Q: The target is human mitochondrial mRNA pseudouridine synthase RPUSD3: LGVRPVPEDAGFGTEARHQRQPRGSCQRSGPLGDQPFAGLLPKNLSREELVDALRAAVVDRKGPLVTLNKPQGLPVTGKPGELTLFSVLPELSQSLGLREQELQVVRASGKESSGLVLLSSCPQTASRLQKYFTHARRAQRPTATYCAVTDGIPAASEGKIQAALKLEHIDGVNLTVPVKAPSRKDILEGVKKTLSHFRVVATGSGCALVQLQPLTVFSSQLQVHMVLQLCPVLGDHMYSARVGTVLGQRFLLPAENNKPQRQVLDEALLRRLHLTPSQAAQLPLHLHLHRLLLPGTRARDTPVELLAPLPPYFSRTLQCLGLRLQ

The starting binder is a nanobody: EVQLVESGGGLVKPGGSLRLSCAASGFTFSNYAMAWFRQAPGKEREFVSAISWSGSTTYADSVKGRFTISRDNAKNSLYLQMNSLRAEDTAVYYCAATPGYEDFYSSHEYDYWGQGTLVTVSS

Folding the sequences together gives this model.
Amino acid sequence: LGVRPVPEDAGFGTEARHQRQPRGSCQRSGPLGDQPFAGLLPKNLSREELVDALRAAVVDRKGPLVTLNKPQGLPVTGKPGELTLFSVLPELSQSLGLREQELQVVRASGKESSGLVLLSSCPQTASRLQKYFTHARRAQRPTATYCAVTDGIPAASEGKIQAALKLEHIDGVNLTVPVKAPSRKDILEGVKKTLSHFRVVATGSGCALVQLQPLTVFSSQLQVHMVLQLCPVLGDHMYSARVGTVLGQRFLLPAENNKPQRQVLDEALLRRLHLTPSQAAQLPLHLHLHRLLLPGTRARDTPVELLAPLPPYFSRTLQCLGLRLQ
Amino acid sequence: EVQLVESGGGLVKPGGSLRLSCAASGFTFSNYAMAWFRQAPGKEREFVSAISWSGSTTYADSVKGRFTISRDNAKNSLYLQMNSLRAEDTAVYYCAATPGYEDFYSSHEYDYWGQGTLVTVSS
């Protein structure tokens, strides 16, 4: 594995080295023109261009393991014929000079987030690591740390978020919906209990830089967990509208407001980000899988840490808001 | 009370075809993603194919173009049509279900499993 060992305890107590960012400055819009967010995938990306982008996104190679920094908006799976991570793995393998072995996904985040993807050319290694991650989650020992920018500051500086979640099909879209007090019948209907830990790293301009560690697997759970904290993730155009504001107080809106709507940011925040409302409607999700802990090669070895640099748009937002990852 | 029961396995020559079925009961079938996994002797269980509740499909590269996954929500049934079978397709095939739609390629994230049905591809 290609990164330095870290303490065996994978909690929030250890901060890995992170990208340094200039203090207190924010580049004014102008140079971005109609495309204010650097580092996003092009809209009309060809298959060959996607393979090239993924090859350039490799951050570590060790033995059978290949680690990517996945761009925001790339689906992992999809319909036949769609460009997805799965769809281009053979070409990526060829591009990396691997034998004609199939690259397998060991761990990946969903379409809307960016950050670490772990691949393996060895099936035994993939299975071992998948089992390791599942056991760690079930033992409430986090191995994955996401970074997020939130609109709003959580009331507590750290804590746990528990929610029973269900997928619902609304207007042609799969949406994650919280369920209060789920019954045994609800569980058979597909409701799952979810859990994440969070820690506020920095605050500024009414926003927070938050570290999130999921301990369960469920579609969009971190986005919905932050909505339940009344602090939607910046760029969350699926769930942020569930949070309303009346007289400066935030509340969860009734269930009929579950339909996706483009996130609306207040005028002061738009000014600090140097964005028009039209540009804010195009904000990428600020949810990034920043750190993964892997088991050491020997039982007594310390865990190995993999890191993915923050995307340029994420770094710009931190700069504009005076937030730093410490 | 939750049950997934596979059928349709057997012995087939290379280049032949088989159709696997999985009958589901004890849960709301239409709310679940369904998948086929397989395990050859001495190997780890591997992903074959998945189908979402809305019918979107995904295939392992090794079976793409040869295998077709489908579901019938009225009959609570999952199917795998396997064509152009090869010796490397020999394995026990398992039906699996999960309400989650992320990481459905990982066997460790599925909630419910069948007992498996053996497929042997041999001359």
């Amino acid at each position: 594995l290609g990164v330095r060992p870290v303490p065996e305890d994978a909690g929030f107590g250890t901060e890995a080295r992170h990208q340094r960012q200039p203090r207190g400055s924010c580049q004014r819009s102008g140079p971005l023109g109609d495309q204010p967010f650097a580092g996003l995938l092009p809209k009309n990306l060809s298959r060959e261009e996607l393979v090239d982008a993924l090859r350039a996104a490799v951050v570590d190679r060790k033995g059978p393991l290949v680690t990517l920094n996945k761009p925001q908006g790339l689906p992992v799976t999809g319909k036949p014929g769609e460009l997805t991570l799965f769809s281009v793995l053979p070409e990526l393998s060829q591009s990396l000079g691997l034998r004609e072995q199939e690259l397998q996904v060991v761990r990946a985040s969903g379409k809307e987030s960016s950050g670490l993807v772990l691949l393996s050319s060895c099936p035994q290694t993939a299975s071992r690591l998948q089992k390791y991650f599942t056991h760690a989650r079930r033992a409430q020992r986090p191995t994955a740390t996401y970074c997020a920018v939130t609109d709003g500051i959580p009331a507590a500086s750290e804590g746990k978020i528990q929610a029973a979640l269900k997928l619902e099909h609304i207007d042609g879209v799969n949406l994650t919906v919280p369920v209060k007090a789920p019954s045994r019948k609800d569980i058979l209907e597909g409701v799952k209990k979810t859990l994440s830990h969070f820690r506020v790293v920095a605050t500024g301009s009414g926003c927070a830089l938050v570290q999130l560690q999921p301990l369960t697997v469920f579609s969009s759970q971190l986005q919905v967990h932050m909505v339940l904290q009344l602090c939607p993730v910046l760029g969350d155009h699926m769930y942020s509208a569930r949070v309303g504001t009346v007289l400066g107080q935030r509340f969860l809106l009734p269930a009929e407001n579950n339909k996706p709507q483009r996130q609306v940011l207040d005028e002061a925040l738009l000014r600090r980000l140097h964005l028009t409302p039209s540009q804010a409607a195009q904000l990428p999700l600020h949810l990034h899988l920043h750190r993964l802990l892997l088991p050491g090669t020997r039982a007594r070895d310390t865990p190995v840490e993999l890191l993915a640099p923050l995307p340029p748009y994420f770094s710009r937002t931190l700069q504009c808001l005076g937030l730093r990852l410490q | 009370e939750v049950q997934l029961v596979e059928s349709g396995g057997g012995l087939v020559k290379p280049g032949g075809s088989l159709r696997l079925s999985c009958a589901a009961s004890g849960f709301t079938f239409s709310n679940y993603a369904m998948a086929w996994f397989r395990q050859a002797p001495g190997k780890e269980r591997e992903f074959v194919s998945a189908i979402s509740w809305s019918g979107s499909t995904t295939y392992a590269d090794s079976v793409k173009g040869r295998f077709t996954i489908s579901r019938d929500n009225a009959k609570n049934s999952l199917y795998l049509q396997m064509n152009s079978l090869r010796a490397e397709d020999t394995a026990v095939y398992y039906c699996a279900a999960t309400p989650g739609y992320e990481d459905f390629y990982s066997s460790h994230e599925y909630d419910y499993w069948g007992q498996g049905t053996l497929v042997t591809v041999s001359s």

With residues numbered sequentially along each chain, not by an antibody scheme, how does it sit?

A: CDR3 supplies much of the interface, with Glu109 and Asp111 forming salt bridges to target Arg137 and Lys192. CDR1 hydrogen-bonds to the backbone of target Leu188 and Glu189, while CDR2 rests against target Thr77, Phe86 and Asn174. Framework residues Glu44 and Asp61 also make contact. All structures and outcomes here are predictions, untested by experiment.

Q: What comes of changing framework Met34 to Ala and CDR3 Glu109 to Asp?

A: Predicted affinity rises, and this becomes the working design. The shorter Asp109 keeps the hydrogen bond to target Thr134 and the bridge to Arg137, but leaves Val217. Binder position 34 has no lasting contact either way. CDR1 gains contacts along target Ile187 to Glu189, perhaps because alanine lets the loop settle, though neither substitution is isolated.

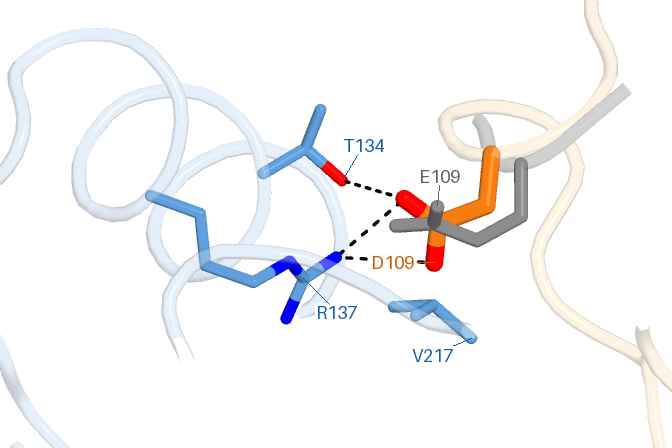
Glu109 to Asp, with the old side chain gray, the new one orange, and target Thr134, Arg137 and Val217 blue. These views use one predicted model apiece and draw its polar contacts as dashes; the text goes by what most predictions agree on, which may be fewer bonds.

Q: What about Thr58 to Tyr in CDR2, with Ser107 to Gly and Asp109 to Glu in CDR3?

A: Computed binding goes down sharply, so the working design stays. Tyr58 trades target Phe86 for Gly78, and Glu109 reaches target Val217 but loses both polar partners. Binder Gly100 also loses its hydrogen bonds to target Ser219. Position 107 has no stable contact before or after, but glycine may loosen the loop.

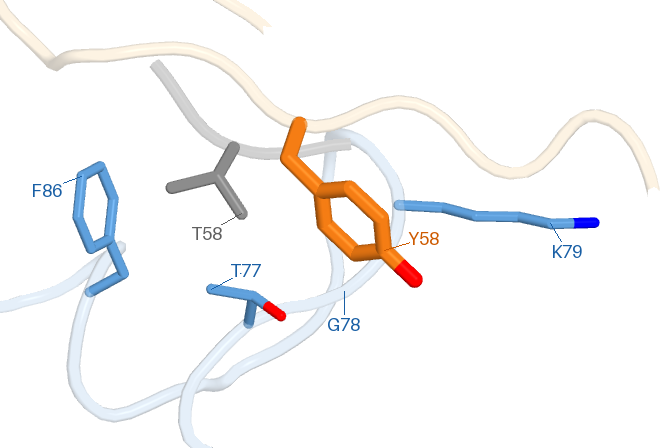
Thr58 to Tyr, with target Thr77, Gly78, Lys79 and Phe86.

Q: Suppose Thr58 to Tyr and Asp109 to Glu come with CDR2 Ser56 to Thr?

A: That is a far poorer predicted binder, and it is dropped. Ser56 only grazes target Gly78 beforehand. The variant cannot be placed reliably, so contacts do not explain the loss.

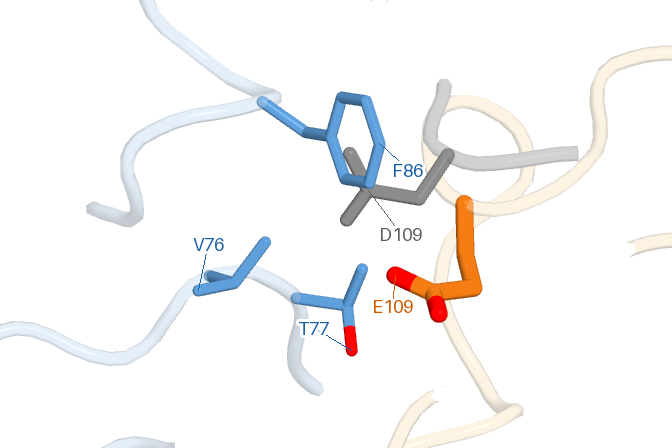
Asp109 to Glu, with the old binder laid onto the new pose and target Val76, Thr77 and Phe86 drawn.

Q: And Thr58 to Tyr with Asp109 to Met?

A: Predicted affinity falls steeply, and the pair is discarded. Methionine has no charge to pair with target Arg137 as aspartate does. That may matter, but the pose is again too uncertain to interpret.

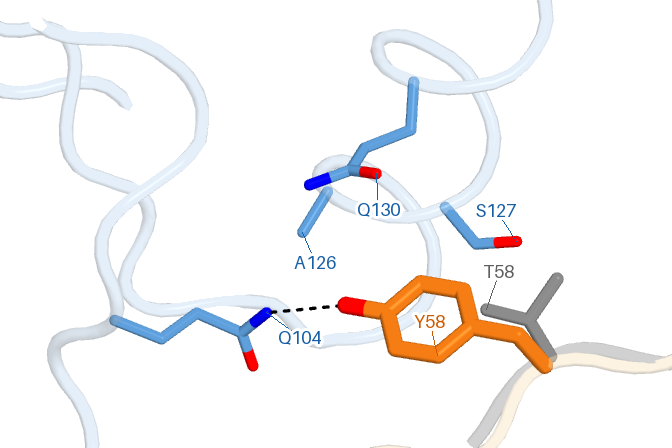
Thr58 to Tyr, with the old binder overlaid on the new pose beside target Gln104, Ala126, Ser127 and Gln130.

Q: How does CDR3 take Gly100 to Leu, His108 to Ala and Asp111 to Trp?

A: The variant ranks far lower and is not kept. It sits differently: Leu100 meets target Val217 in place of glycine's backbone bonds to Ser219. Position 108 leaves the target helix carrying Gln130, Lys131 and Thr134 for Gly190 and Val191, while position 111 moves from the edge of target Lys192 to Leu167 and Ser219. No single substitution can be blamed.

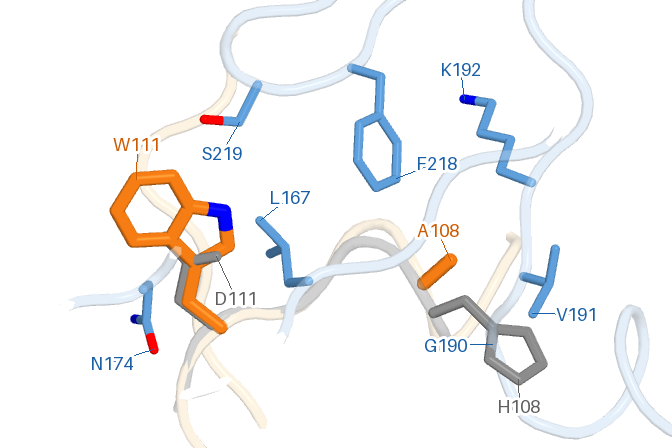
His108 to Ala and Asp111 to Trp, with the old binder laid onto the new pose near target Leu167, Gly190, Val191 and Ser219.

Q: What if CDR3 Tyr101 to His accompanies Thr58 to Tyr and Asp109 to Glu?

A: This round is predicted to be slightly beneficial, and all three carry forward. His101 lies against target Val217 as tyrosine does, and Tyr58 again swaps target Phe86 for Gly78. Glu109 now reaches target Val217 while holding Thr134 and Arg137. The same Tyr58 and Glu109 appear in two heavy losses, so their effect seems to depend on the accompanying substitution.

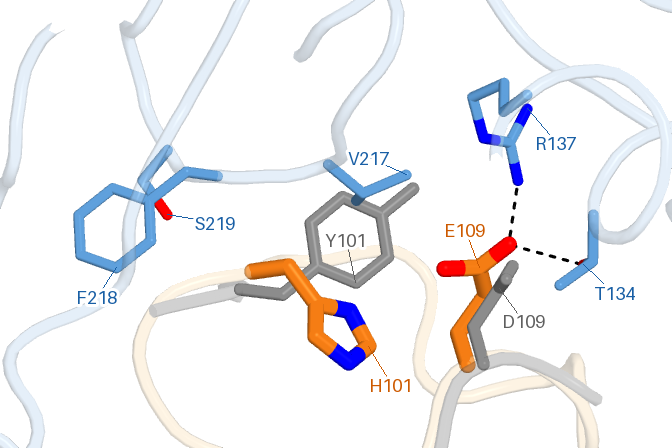
Asp109 to Glu and Tyr101 to His, with target Thr134, Arg137, Val217 and Ser219.

Q: How about CDR1 Thr28 to Arg, framework Asp61 to Arg and CDR3 Ser106 to Asp?

A: Computed binding goes up, giving a new working design. Arg28 keeps the backbone bond to target Leu188 and adds a salt bridge to Glu189. Replacing Asp61 removes a negative charge close to the target's Glu102, plausibly easing repulsion, and the arginine rests on target Pro90. Asp106, like serine, contacts target Gln130. The credit cannot be divided among them.

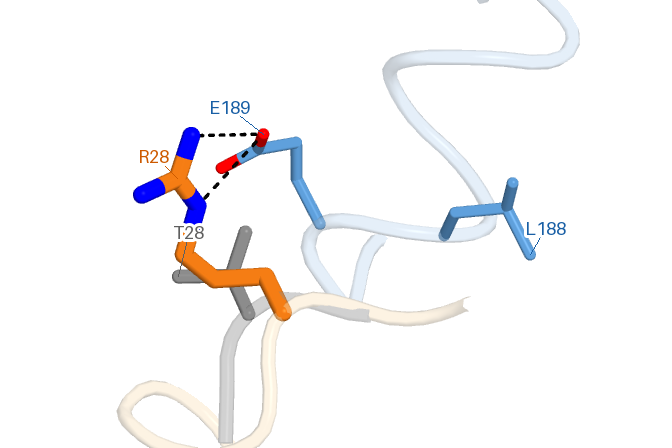
Thr28 to Arg, beside target Leu188 and Glu189.

Q: What follows from Gly26 to Glu in CDR1 and Ser56 to Asp in CDR2?

A: The pair is predicted to be neutral and is left out. Position 26 only skims target Leu188 either way. Asp56 makes fuller contact with target Lys79, and binder Arg61 bridges to target Glu102, but binder Arg28 loses its contacts. These shifts may cancel.

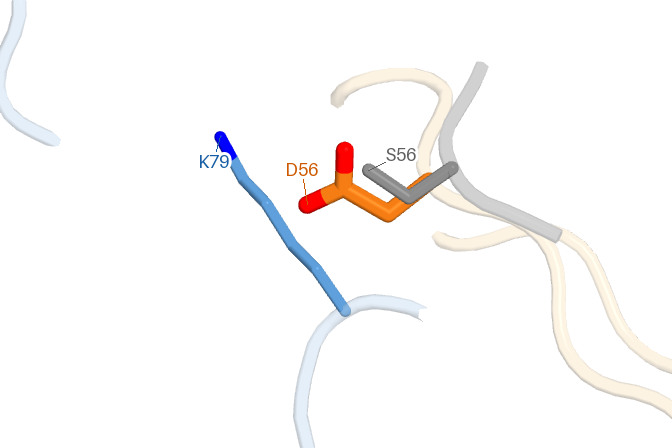
Ser56 to Asp, beside target Lys79.

Q: And His108 to Leu with Glu109 to Ile, in CDR3?

A: They are predicted to be deleterious, so neither stays. Leu108 gives up target Gln130 and Lys131 for Phe133 and a backbone bond to Arg137. Ile109 still touches target Val217, but its hydrocarbon side chain cannot bond to Thr134 or Arg137. This suggests that the target helix prefers polar partners.

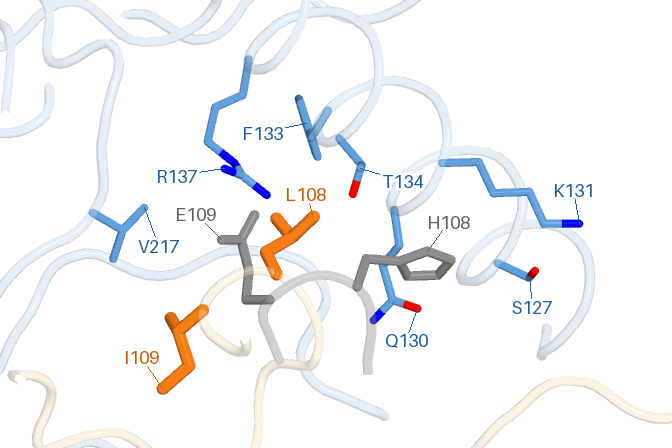
His108 to Leu and Glu109 to Ile, with target Gln130, Lys131, Phe133, Thr134, Arg137 and Val217.

Q: What happens with Arg28 to Thr, CDR2 Ser54 to Thr and CDR3 Glu102 to Asp?

A: The result is a better predicted binder and becomes the working design. Thr28 gives up the bridge to target Glu189 but retains the backbone bond to Leu188, so that bridge appears dispensable. Thr54 gains contact with target His169, possibly through its extra methyl group. Binder position 102 loses a backbone bond to target Thr77 and keeps only glancing contacts. Which substitution drives the gain is unresolved.

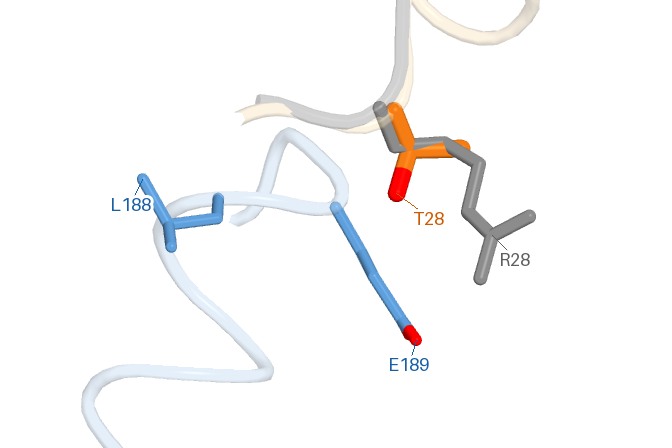
Arg28 to Thr, beside target Leu188 and Glu189.

Q: What about CDR1 Asn31 to Arg, Ser56 to Asp and CDR3 Asp103 to Glu?

A: Predicted affinity hardly moves, and the working design stands. Position 31 shifts its hydrogen bond from the backbone of target Glu189 to that of Leu167. Asp56 forms a salt bridge with target Lys79, and Glu103 sits more fully against target Val217. The added contacts bring no evident benefit.

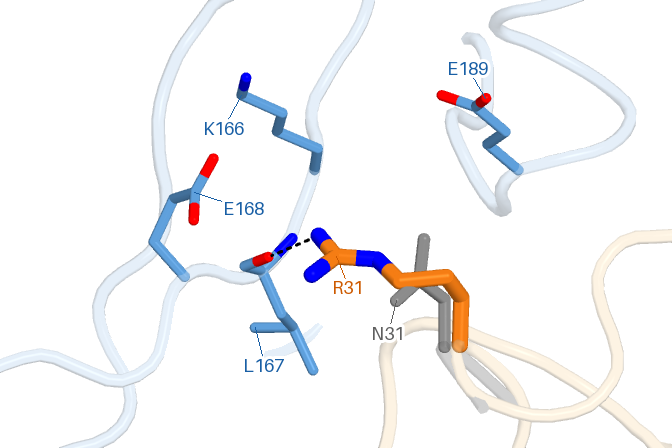
Asn31 to Arg, with target Lys166, Leu167, Glu168 and Glu189.

Q: And Asp103 to Glu alone?

A: It ranks about the same and is not adopted. The longer side chain turns a faint touch on target Val217 into a proper contact, which seems to be worth little.

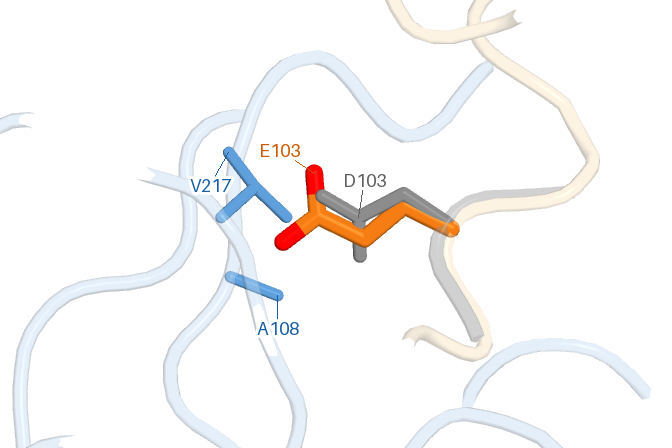
Asp103 to Glu, with target Ala108 and Val217.

Q: How does Asn31 to Arg fare with just Asp103 to Glu?

A: Computed binding stays about level, so neither is retained. Arg31 again bonds to the backbone of target Leu167 and now bridges to Glu168, while Glu103 meets target Val217. Binder Trp53 loses target Asn174, however, which may offset the gains.

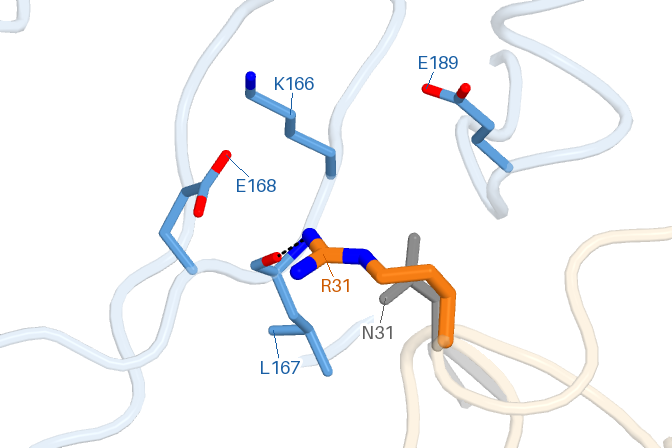
Asn31 to Arg, shown among target Lys166, Leu167, Glu168 and Glu189.

Q: What if Asp103 to Glu is paired with Thr98 to Glu, also in CDR3?

A: Predicted affinity falls, and the pair is set aside. Since Glu103 alone is neutral, Glu98 is the likely cause. Where threonine only brushes target Lys192, glutamate forms a salt bridge, and binder Asp111 switches from that lysine to target Arg138. The new acid seems to displace an existing partner.

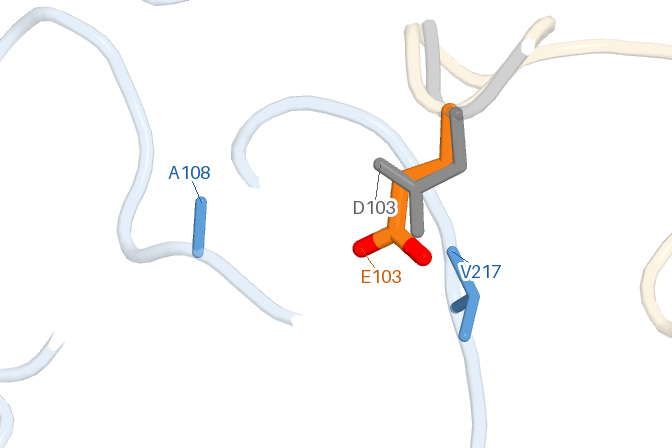
Asp103 to Glu, shown near target Ala108 and Val217.

Q: And Pro99 to Thr with Gly100 to Trp, in the same loop?

A: The variant ranks lower, leaving the working design unchanged. Pro99 rests on target Gly190 and Lys192, whereas threonine meets target Leu167 and Phe218 and bonds to the Gly190 backbone. Trp100 still bonds to target Ser219 but loses the backbone-to-backbone pairing. Leucine here loses it too, suggesting that this close approach suits glycine, though neither replacement comes alone.

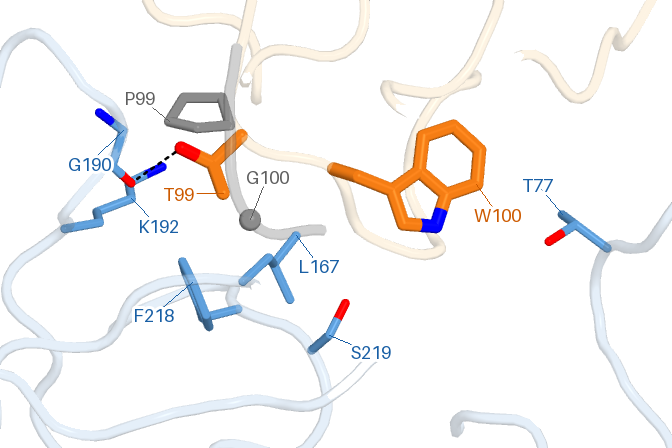
Pro99 to Thr and Gly100 to Trp, with target Leu167, Gly190, Lys192, Phe218 and Ser219.

Q: Which design ranks highest overall?

A: The one from the round that introduces Thr54 and Asp102: EVQLVESGGGLVKPGGSLRLSCAASGFTFSNYAAAWFRQAPGKEREFVSAISWTGSTYYARSVKGRFTISRDNAKNSLYLQMNSLRAEDTAVYYCAATPGHDDFYDSHEYDYWGQGTLVTVSS

It is a far better predicted binder than the start, with a confidently modelled interface. It carries Ala34, Thr54, Tyr58, Arg61, His101, Asp102 and Asp106, while positions 28 and 109 are back to their starting residues.

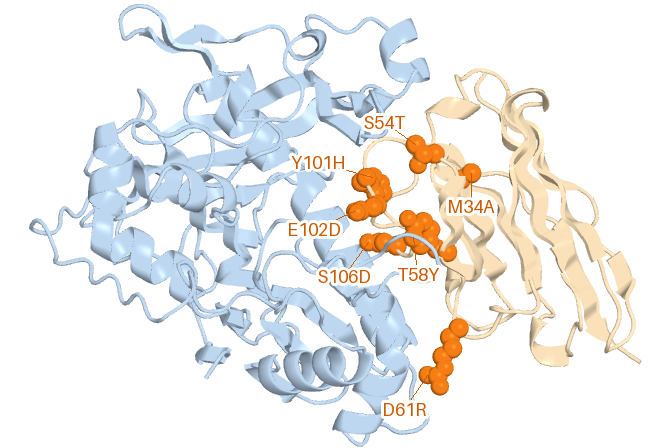
The whole final complex, with the target pale blue, the binder pale orange and side chains that differ from the start as orange spheres.

Q: What does this target want from a binder?

A: The predictions favor polar CDR3 residues against the target helix: His108 on Gln130, Lys131 and Thr134, and an acid at binder position 109, either Asp or Glu, for target Thr134 and Arg137. They also favor keeping binder Pro99 and Gly100, with the glycine backbone paired to target Ser219, and binder Asp111 as the partner of target Lys192.

In CDR1, Thr28, Asn31 and Tyr32 supply hydrogen bonds to the target backbone from Ile187 to Glu189. In CDR2, aromatic Trp53 and small Thr54 cover the area around target His169, and Tyr58 suits some combinations. Removing the acid at binder position 61, near target Glu102, may help.

The predictions disfavor combinations that put bulk at binder position 100, hydrophobic residues at 108 and 109, or a competing acid at 98. Extra salt bridges from positions 28, 31 or 56 show no clear computed benefit of their own.